User: The target is a YbgC/FadM family acyl-CoA thioesterase from Helicobacter, possibly just one domain of it, and the binder is a 74-residue minibinder.

Target sequence: MTNYVFYDDTDCGGIVYHSNYITFCERARSYIFFENGIFPHEISSEESRGFVVRSVDSKFFYPLQFADKYEVKSKVLELKHTSLNVRQEIFKIDSINAKNKIESPILSFCATINLAYIDLKTKKPSKIPEHLREILLKYL

Starting binder: GRTYRLPLPASPEFAEGAEYPAEDANGRRRTARVENRFFVVRLPAPVDVRFTYRDERTGVTHTITIAAPNARES

The two are predicted to dock like this:
């Protein structure tokens, strides 16, 4: 997934907030399912199930700024019955601002994100549906 | 030791002018002060600094490491 840093992603000085790196990662994870035409939740009259983040272990290397172009790379590290760990890395790959041009991609941020598939009403773990599991396996 | 200015993680848990416990890469406890969207911390060398906090809105536990190459020296 690639995109630009917009003003809405930054503070008044044009620097991306750490929370927005997490947002960029979430969008990249959702994009995986959307690309395949898949809605990643189970919603019925009786059940509401979906992925939730349990923890984020992240490392910050290099700040993104307004008008930078970035790429999020996602890899499934571990896929269990009701949970998974996803490694996500954000690279600065270009900038529209000539003063911020770079010669090669720079690692900006990385995270290992623990996700659980849960019953959203009870908060109890639930088995990841096979059709979602099949998509996640493609990112090993 | 020198004083380093580490980029502030954008989170409502970190208040301007407040101090927070952190741990350096050698396992030593440090105190980081929030100043103008930076964590200001005294370190003997440019080493990684780690924070753990819980987002009260979501219950998510965050562990954030600021890598030494991105640390800004004062």
């Amino acid at each position: 997934m690639t995109n630009y840093v917009f003003y809405d992603d930054t503070d008044c000085g044009g620097i991306v907030y750490h929370s927005n790196y997490i947002t960029f990662c979430e969008r990249a994870r959702s994009y995986i399912f959307f690309e395949n035409g898949i809605f990643p939740h189970e919603i019925s009259s009786e059940e509401s199930r979906g992925f939730v983040v349990r923890s984020v272990d992240s490392k910050f290397f290099y700040p993104l700024q307004f008008a930078d172009k970035y790429e999020v790379k996602s890899k499934v590290l571990e896929l269990k019955h009701t949970s998974l760990n996803v490694r996500q890395e954000i690279f600065k790959i270009d900038s529209i601002n000539a003063k911020n041009k770079i010669e090669s991609p720079i690692l900006s941020f990385c995270a290992t994100i623990n996700l659980a598939y849960i019953d959203l009403k009870t908060k109890k773990p639930s088995k990841i549906p096979e059709h979602l599991r099949e998509i996640l396996l493609k990112y090993l | 030791g020198r004083t380093y200015r580490l980029p502030l993680p954008a989170s409502p848990e970190f208040a301007e002018g407040a101090e927070y416990p952190a741990e350096d890469a050698n396992g030593r406890r440090r105190t980081a002060r929030v100043e103008n969207r930076f964590f200001v911390v005294r370190l003997p060398a440019p080493v990684d600094v780690r924070f753990t906090y819980r987002d009260e809105r979501t219950g998510v536990t965050h562990t954030i490491t600021i890598a030494a190459p991105n640390a800004r020296e004062s």

What is the site like?

Model: It centers on a target strand running from V53 to F60, with Y17 and H18 nearby. The binder's sixth strand pairs with that strand through backbone hydrogen bonds from T61, T63 and T65, extended by A67 in the following loop. Binder D48 forms a salt bridge with target K59. All structures and outcomes here are model predictions, with no experiment behind them.

User: Taking the starting binder as the parent, would the R37A, V60A, H62N variant bind better or worse?

Model: Neither; it is predicted to be about the same. Binder position 37 loses its faint contact with target D11 and C12. A60 still rests against target V53, trading S55 for R54, while N62 keeps the contact with target V56 and adds a hydrogen bond to its backbone. Binder N70 also reaches target F60. Gains and losses may cancel, and the parent stays.

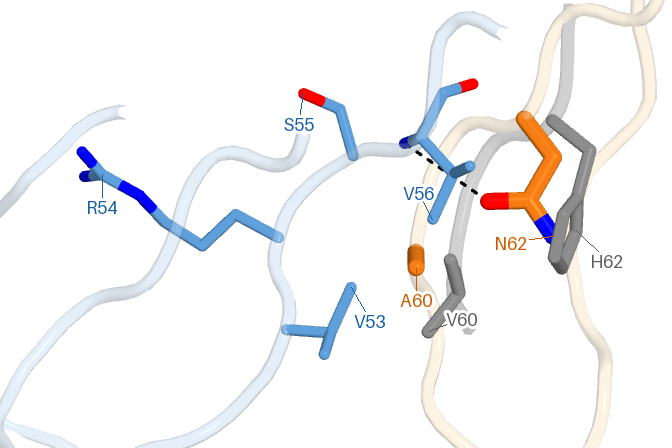
V60A and H62N beside target V53 to V56, with old side chains gray, new ones orange and target residues blue. Dashes in these pictures mark polar contacts in a single prediction; the discussion ignores those that don't recur across predictions.

User: If the parent acquires R37Y, which way would binding move?

Model: Sharply downward, by prediction. Binder R37 sits in a loop and only grazes target D11 and C12, and the tyrosine variant cannot be placed reliably. Since alanine was tolerated in combination, a poorly fitting ring is a likelier cause than the missing arginine.

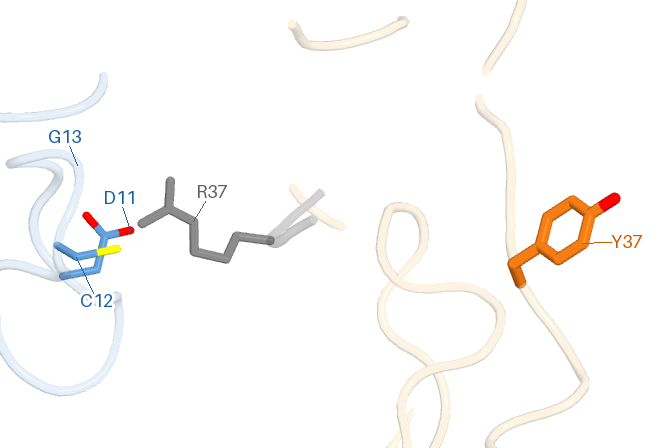
R37Y laid onto the parent's pose, near target D11, C12 and G13.

User: Does combining I64F, T65S and N70F gain affinity?

Model: No, predicted affinity falls, and the binding arrangement becomes uncertain. In the parent, I64 brushes target H18 and S58, T65 pairs with target S58 and F60 while touching K59, and N70 has no lasting contact. Serine favors strands less than threonine does, and phenylalanine adds bulk, but the effects cannot be separated.

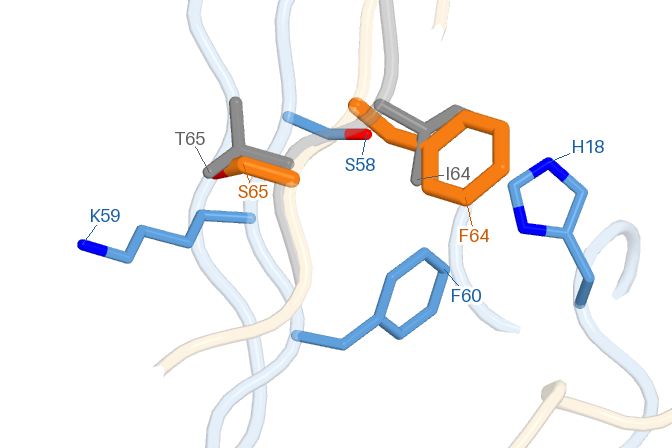
T65S and I64F near target H18, S58, K59 and F60.

User: Does R37Q weaken binding?

Model: No, predicted binding looks unaffected. The glutamine grazes target D11 and Y17, where arginine grazed D11 and C12. Binder N70 gains contact with target F60, and binder T63 loses one of its hydrogen bonds to target S58. The positive charge at 37 seems dispensable. The parent is kept.

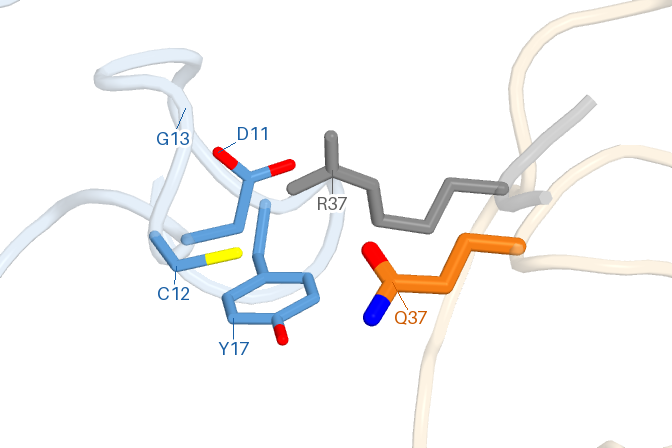
R37Q near target D11, C12, G13 and Y17.

User: Rank V60T, H62V, T63V against the parent: which binds more strongly?

Model: The parent, by a wide predicted margin; the variant has no dependable placement. All these positions lie on the pairing strand: binder V60 against target V53 and S55, H62 against V56, and T63 across from V56 to S58. Valine suits strands but lacks the polar groups of histidine and threonine, which may matter here.

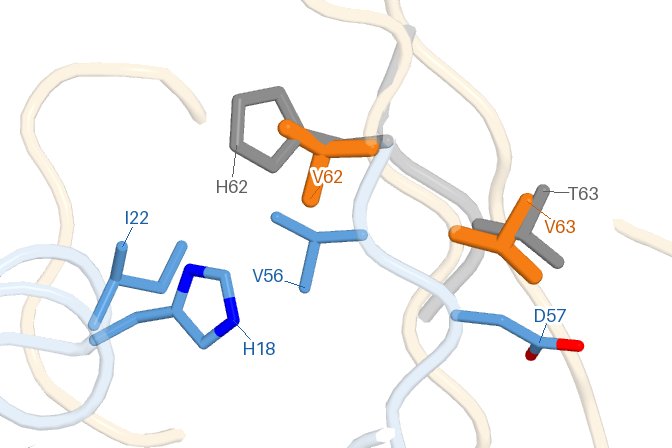
T63V and H62V near target H18, I22, V56 and D57.

User: Can I order N26D, I64F, T65S without worrying about losing binding?

Model: No, predicted binding probably drops, and the model cannot settle on a complex. Binder N26 is a loop residue with no regular target contact. I64F and T65S recur from an earlier weaker variant, so suspicion falls on that pair, facing target H18 and S58 to F60, though neither is isolated.

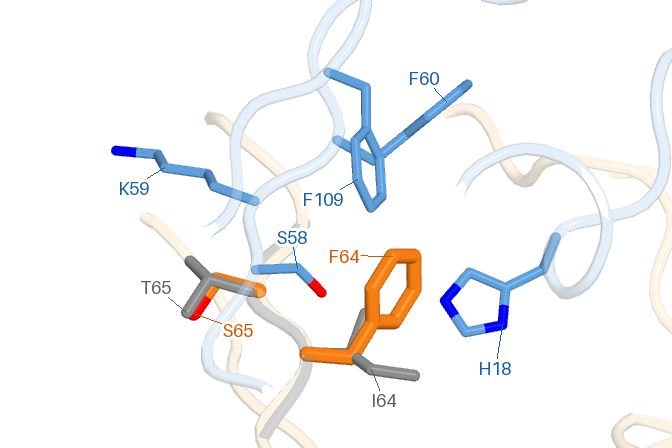
T65S and I64F near target H18, S58, K59, F60 and F109.

User: Would H62N alone bind better or worse than the parent?

Model: Probably worse, in the prediction. Binder H62 lies against target V56, and with asparagine the binder's position is unclear. The same substitution was tolerated alongside R37A and V60A, so its effect seems to depend on context, and the hydrogen bond seen there cannot be counted on.

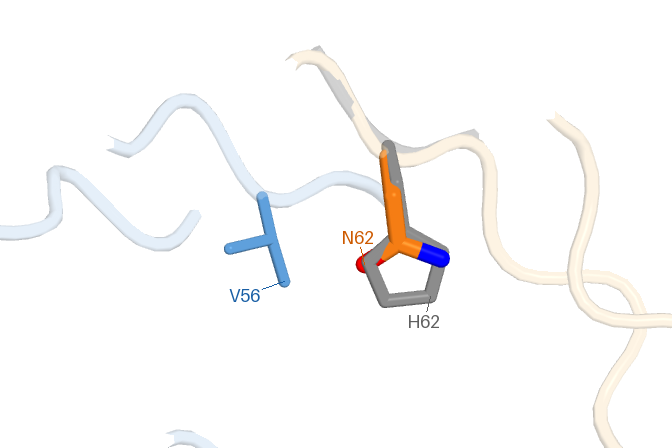
H62N beside target V56.

User: Suppose the parent acquires A10Y. Where does binding go?

Model: Steeply down, the model predicts, with no reliable docking. Binder A10 is a loop residue in light contact with target Y17 and H18. A large ring may crowd those residues or distort the loop.

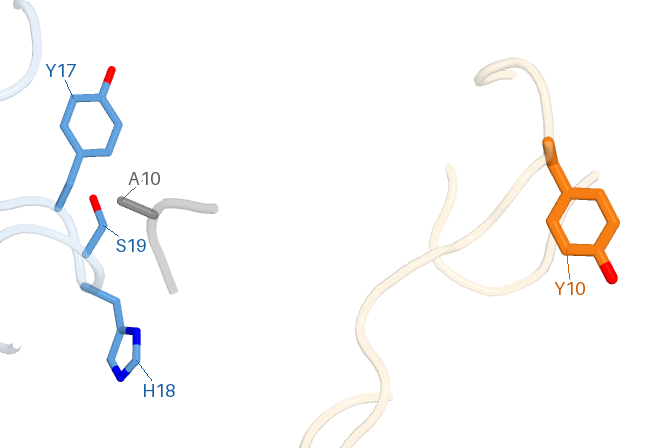
A10Y laid onto the parent's pose, near target Y17, H18 and S19.

User: Is A10Y with H62Q and N70Y a gain in affinity?

Model: No, computed affinity is far lower, and the complex is again poorly defined. A10Y could account for this by itself. The result therefore says little about glutamine at binder position 62, opposite target V56, or tyrosine at 70, which has no stable contact in the parent.

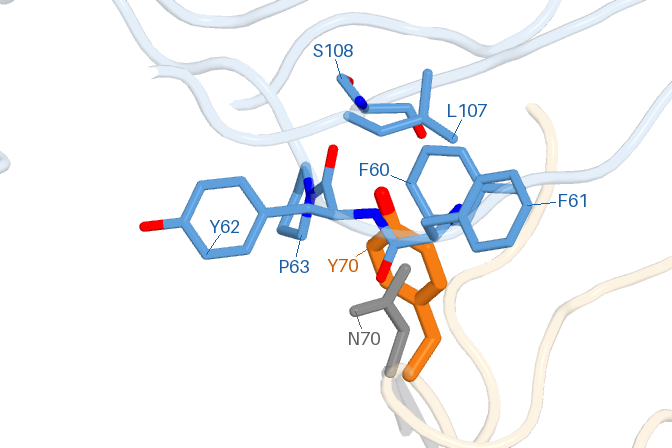
N70Y laid onto the parent's pose, near target F60, F61, Y62 and P63.

User: Does H62M weaken binding?

Model: Yes, it is predicted to. Methionine might seem a natural partner for target V56, yet the variant finds no convincing placement. Hydrophobicity alone apparently does not replace binder H62, whose flat, polar ring may fit better.

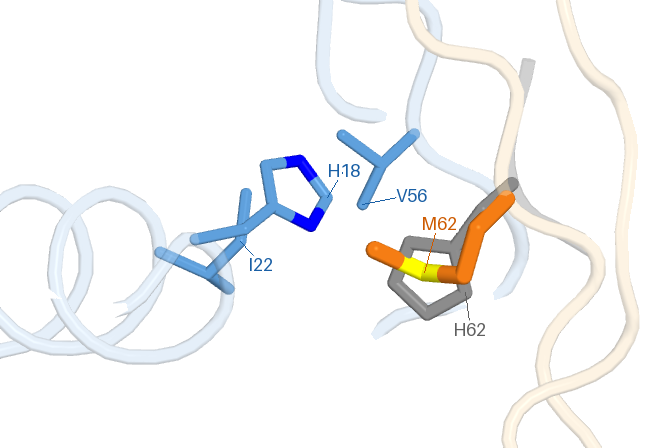
H62M near target H18, I22 and V56.

User: Which ranks higher for binding, P69T or the parent?

Model: The variant is predicted to be stronger. Binder P69, in the loop after the pairing strand, has no persistent contact, whereas T69 lightly meets target F61 and neighboring N70 settles against target F60. Removing proline may free the loop to follow the target. That N70 contact also appeared in neutral variants, so it is unlikely to be the whole explanation. P69T becomes the parent.

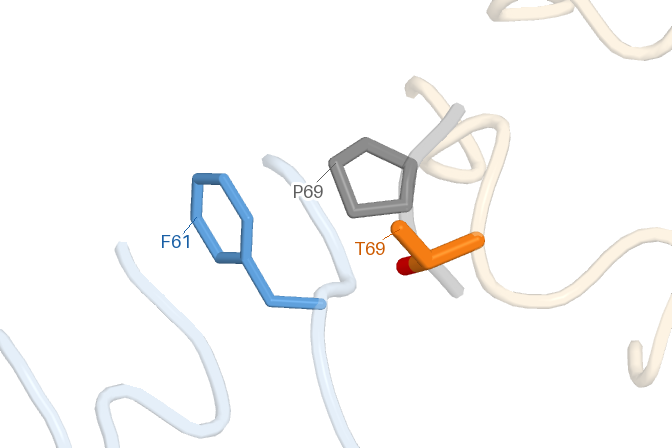
P69T beside target F61.

User: Can I order L8D, R37M, I64L on this parent without losing binding?

Model: No, binding is expected to drop heavily, and no trustworthy complex emerges. In the parent, L8 and I64 both lean on target H18, while R37 skims target D11, C12 and Y17. Putting a charge in place of L8's hydrophobic side chain is a plausible cause, though it is not tested alone.

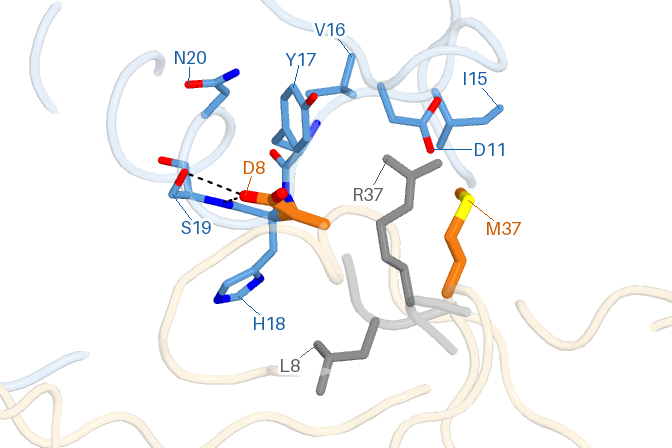
R37M and L8D near target D11 and I15 to N20.

User: Would the P9V, I64T, A67W variant bind better or worse?

Model: Worse, according to the model, despite new contacts. Binder P9 lay against target Y17 and H18; V9 touches D11, I15 and Y17 and pairs with H18's backbone. Binder T64 trades contact with target H18 for a hydrogen bond to S58. Binder W67 touches target K59 and F61 but loses the backbone bond to F60. The salt bridge from binder D48 to target K59 also disappears. These losses may outweigh the additions.

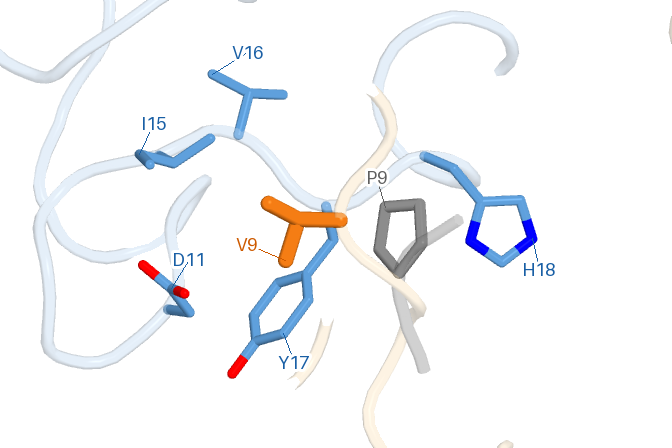
P9V near target D11, I15, V16, Y17 and H18.

User: If the parent takes on R37D, T63R and T65W, which way does binding move?

Model: Far downward, in the prediction. Binder R63 and W65 keep the strand pairing, and R63 even forms a salt bridge with target D57. However, position 63 loses its additional hydrogen bond to target S58, D37 loses touch with the target, and binder N70 lets go of target F60. Aspartate at 37 might be repelled by target D11, but the contacts do not clearly explain so large a drop.

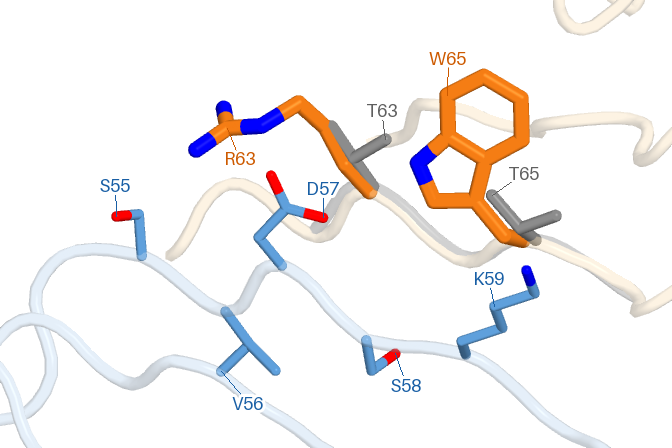
T63R and T65W along target S55 to K59.

User: Does combining P7R, Y53L and I64L gain affinity?

Model: Yes, predicted affinity improves greatly. Binder position 7 gives up its contact with target F60, but L64 now reaches F60 as well as H18, and binder L8 also meets F60. Binder P9 shifts to touch target I15 and pair with H18's backbone. Binder L53, like the tyrosine before it, only brushes target H18.

The leucines at 8 and 64 plausibly make a snugger hydrophobic patch. Still, no substitution earns the credit alone, and I64L also appeared in a much weaker variant. This variant becomes the parent.

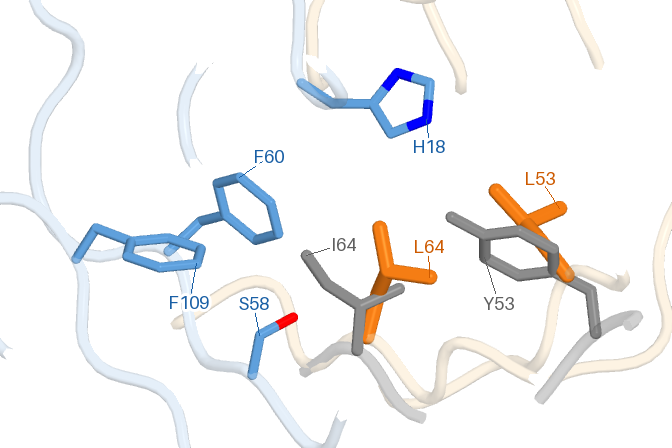
I64L and Y53L near target H18, S58, F60 and F109.

User: Do P12I, V60E and T61N together weaken binding?

Model: Yes, predicted binding falls steeply, leaving the placement unresolved. In the parent, P12 rests on target Y17, V60 touches target V53, and T61 pairs with target V56. Glutamate is a poor partner for valine, and asparagine favors strands less than threonine, but any of these substitutions could be responsible.

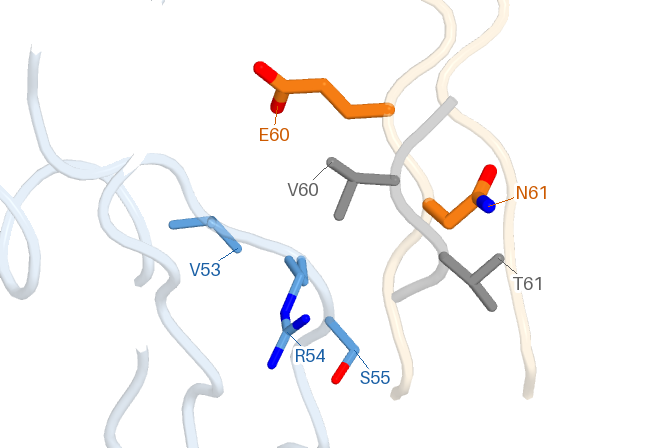
T61N and V60E laid onto the parent's pose, near target V53, R54 and S55.

User: Which design comes out best overall?

Model: The one carrying P7R, Y53L, I64L and P69T. It is predicted to bind far better than the start, with a confidently modelled interface.

Final binder: GRTYRLRLPASPEFAEGAEYPAEDANGRRRTARVENRFFVVRLPAPVDVRFTLRDERTGVTHTLTIAATNARES

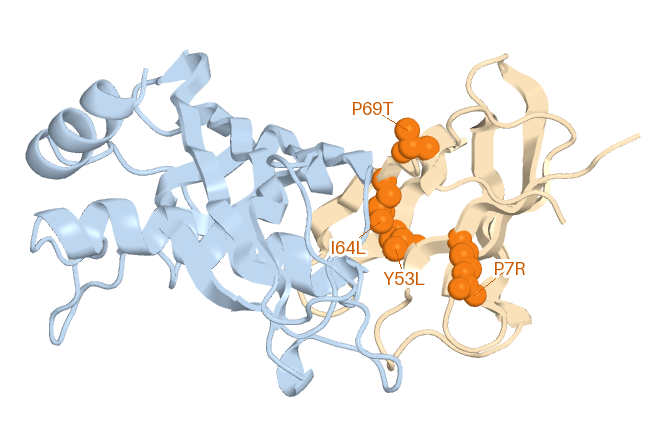
The final complex, with the target pale blue, the binder pale orange and side chains that differ from the start as orange spheres.

User: What does this target want from a binder?

Model: The predictions favor a strand paired with target V56, S58 and F60, here through binder T61, T63, T65 and A67. The threonines are worth keeping, although they were only changed in combinations. Binder H62, against target I22 and V56, fares better than methionine and probably asparagine. Binder R50 and D48 supply complementary charges for target D57 and K59.

Target H18 and F60 appear to favor aliphatic partners such as binder L8 and L64, with binder F14 and F39 also surrounding H18 and P9 bonding to its backbone. Beyond the strand, threonine is preferred to proline at binder position 69, where T69 and N70 hydrogen bond to the backbone around target F61.

The predictions argue against tyrosine at binder positions 10 and 37 and, less certainly, against acidic residues at 8 and 60, phenylalanine at 64, or bulky replacements at 63, 65 and 67, even when these bring new contacts.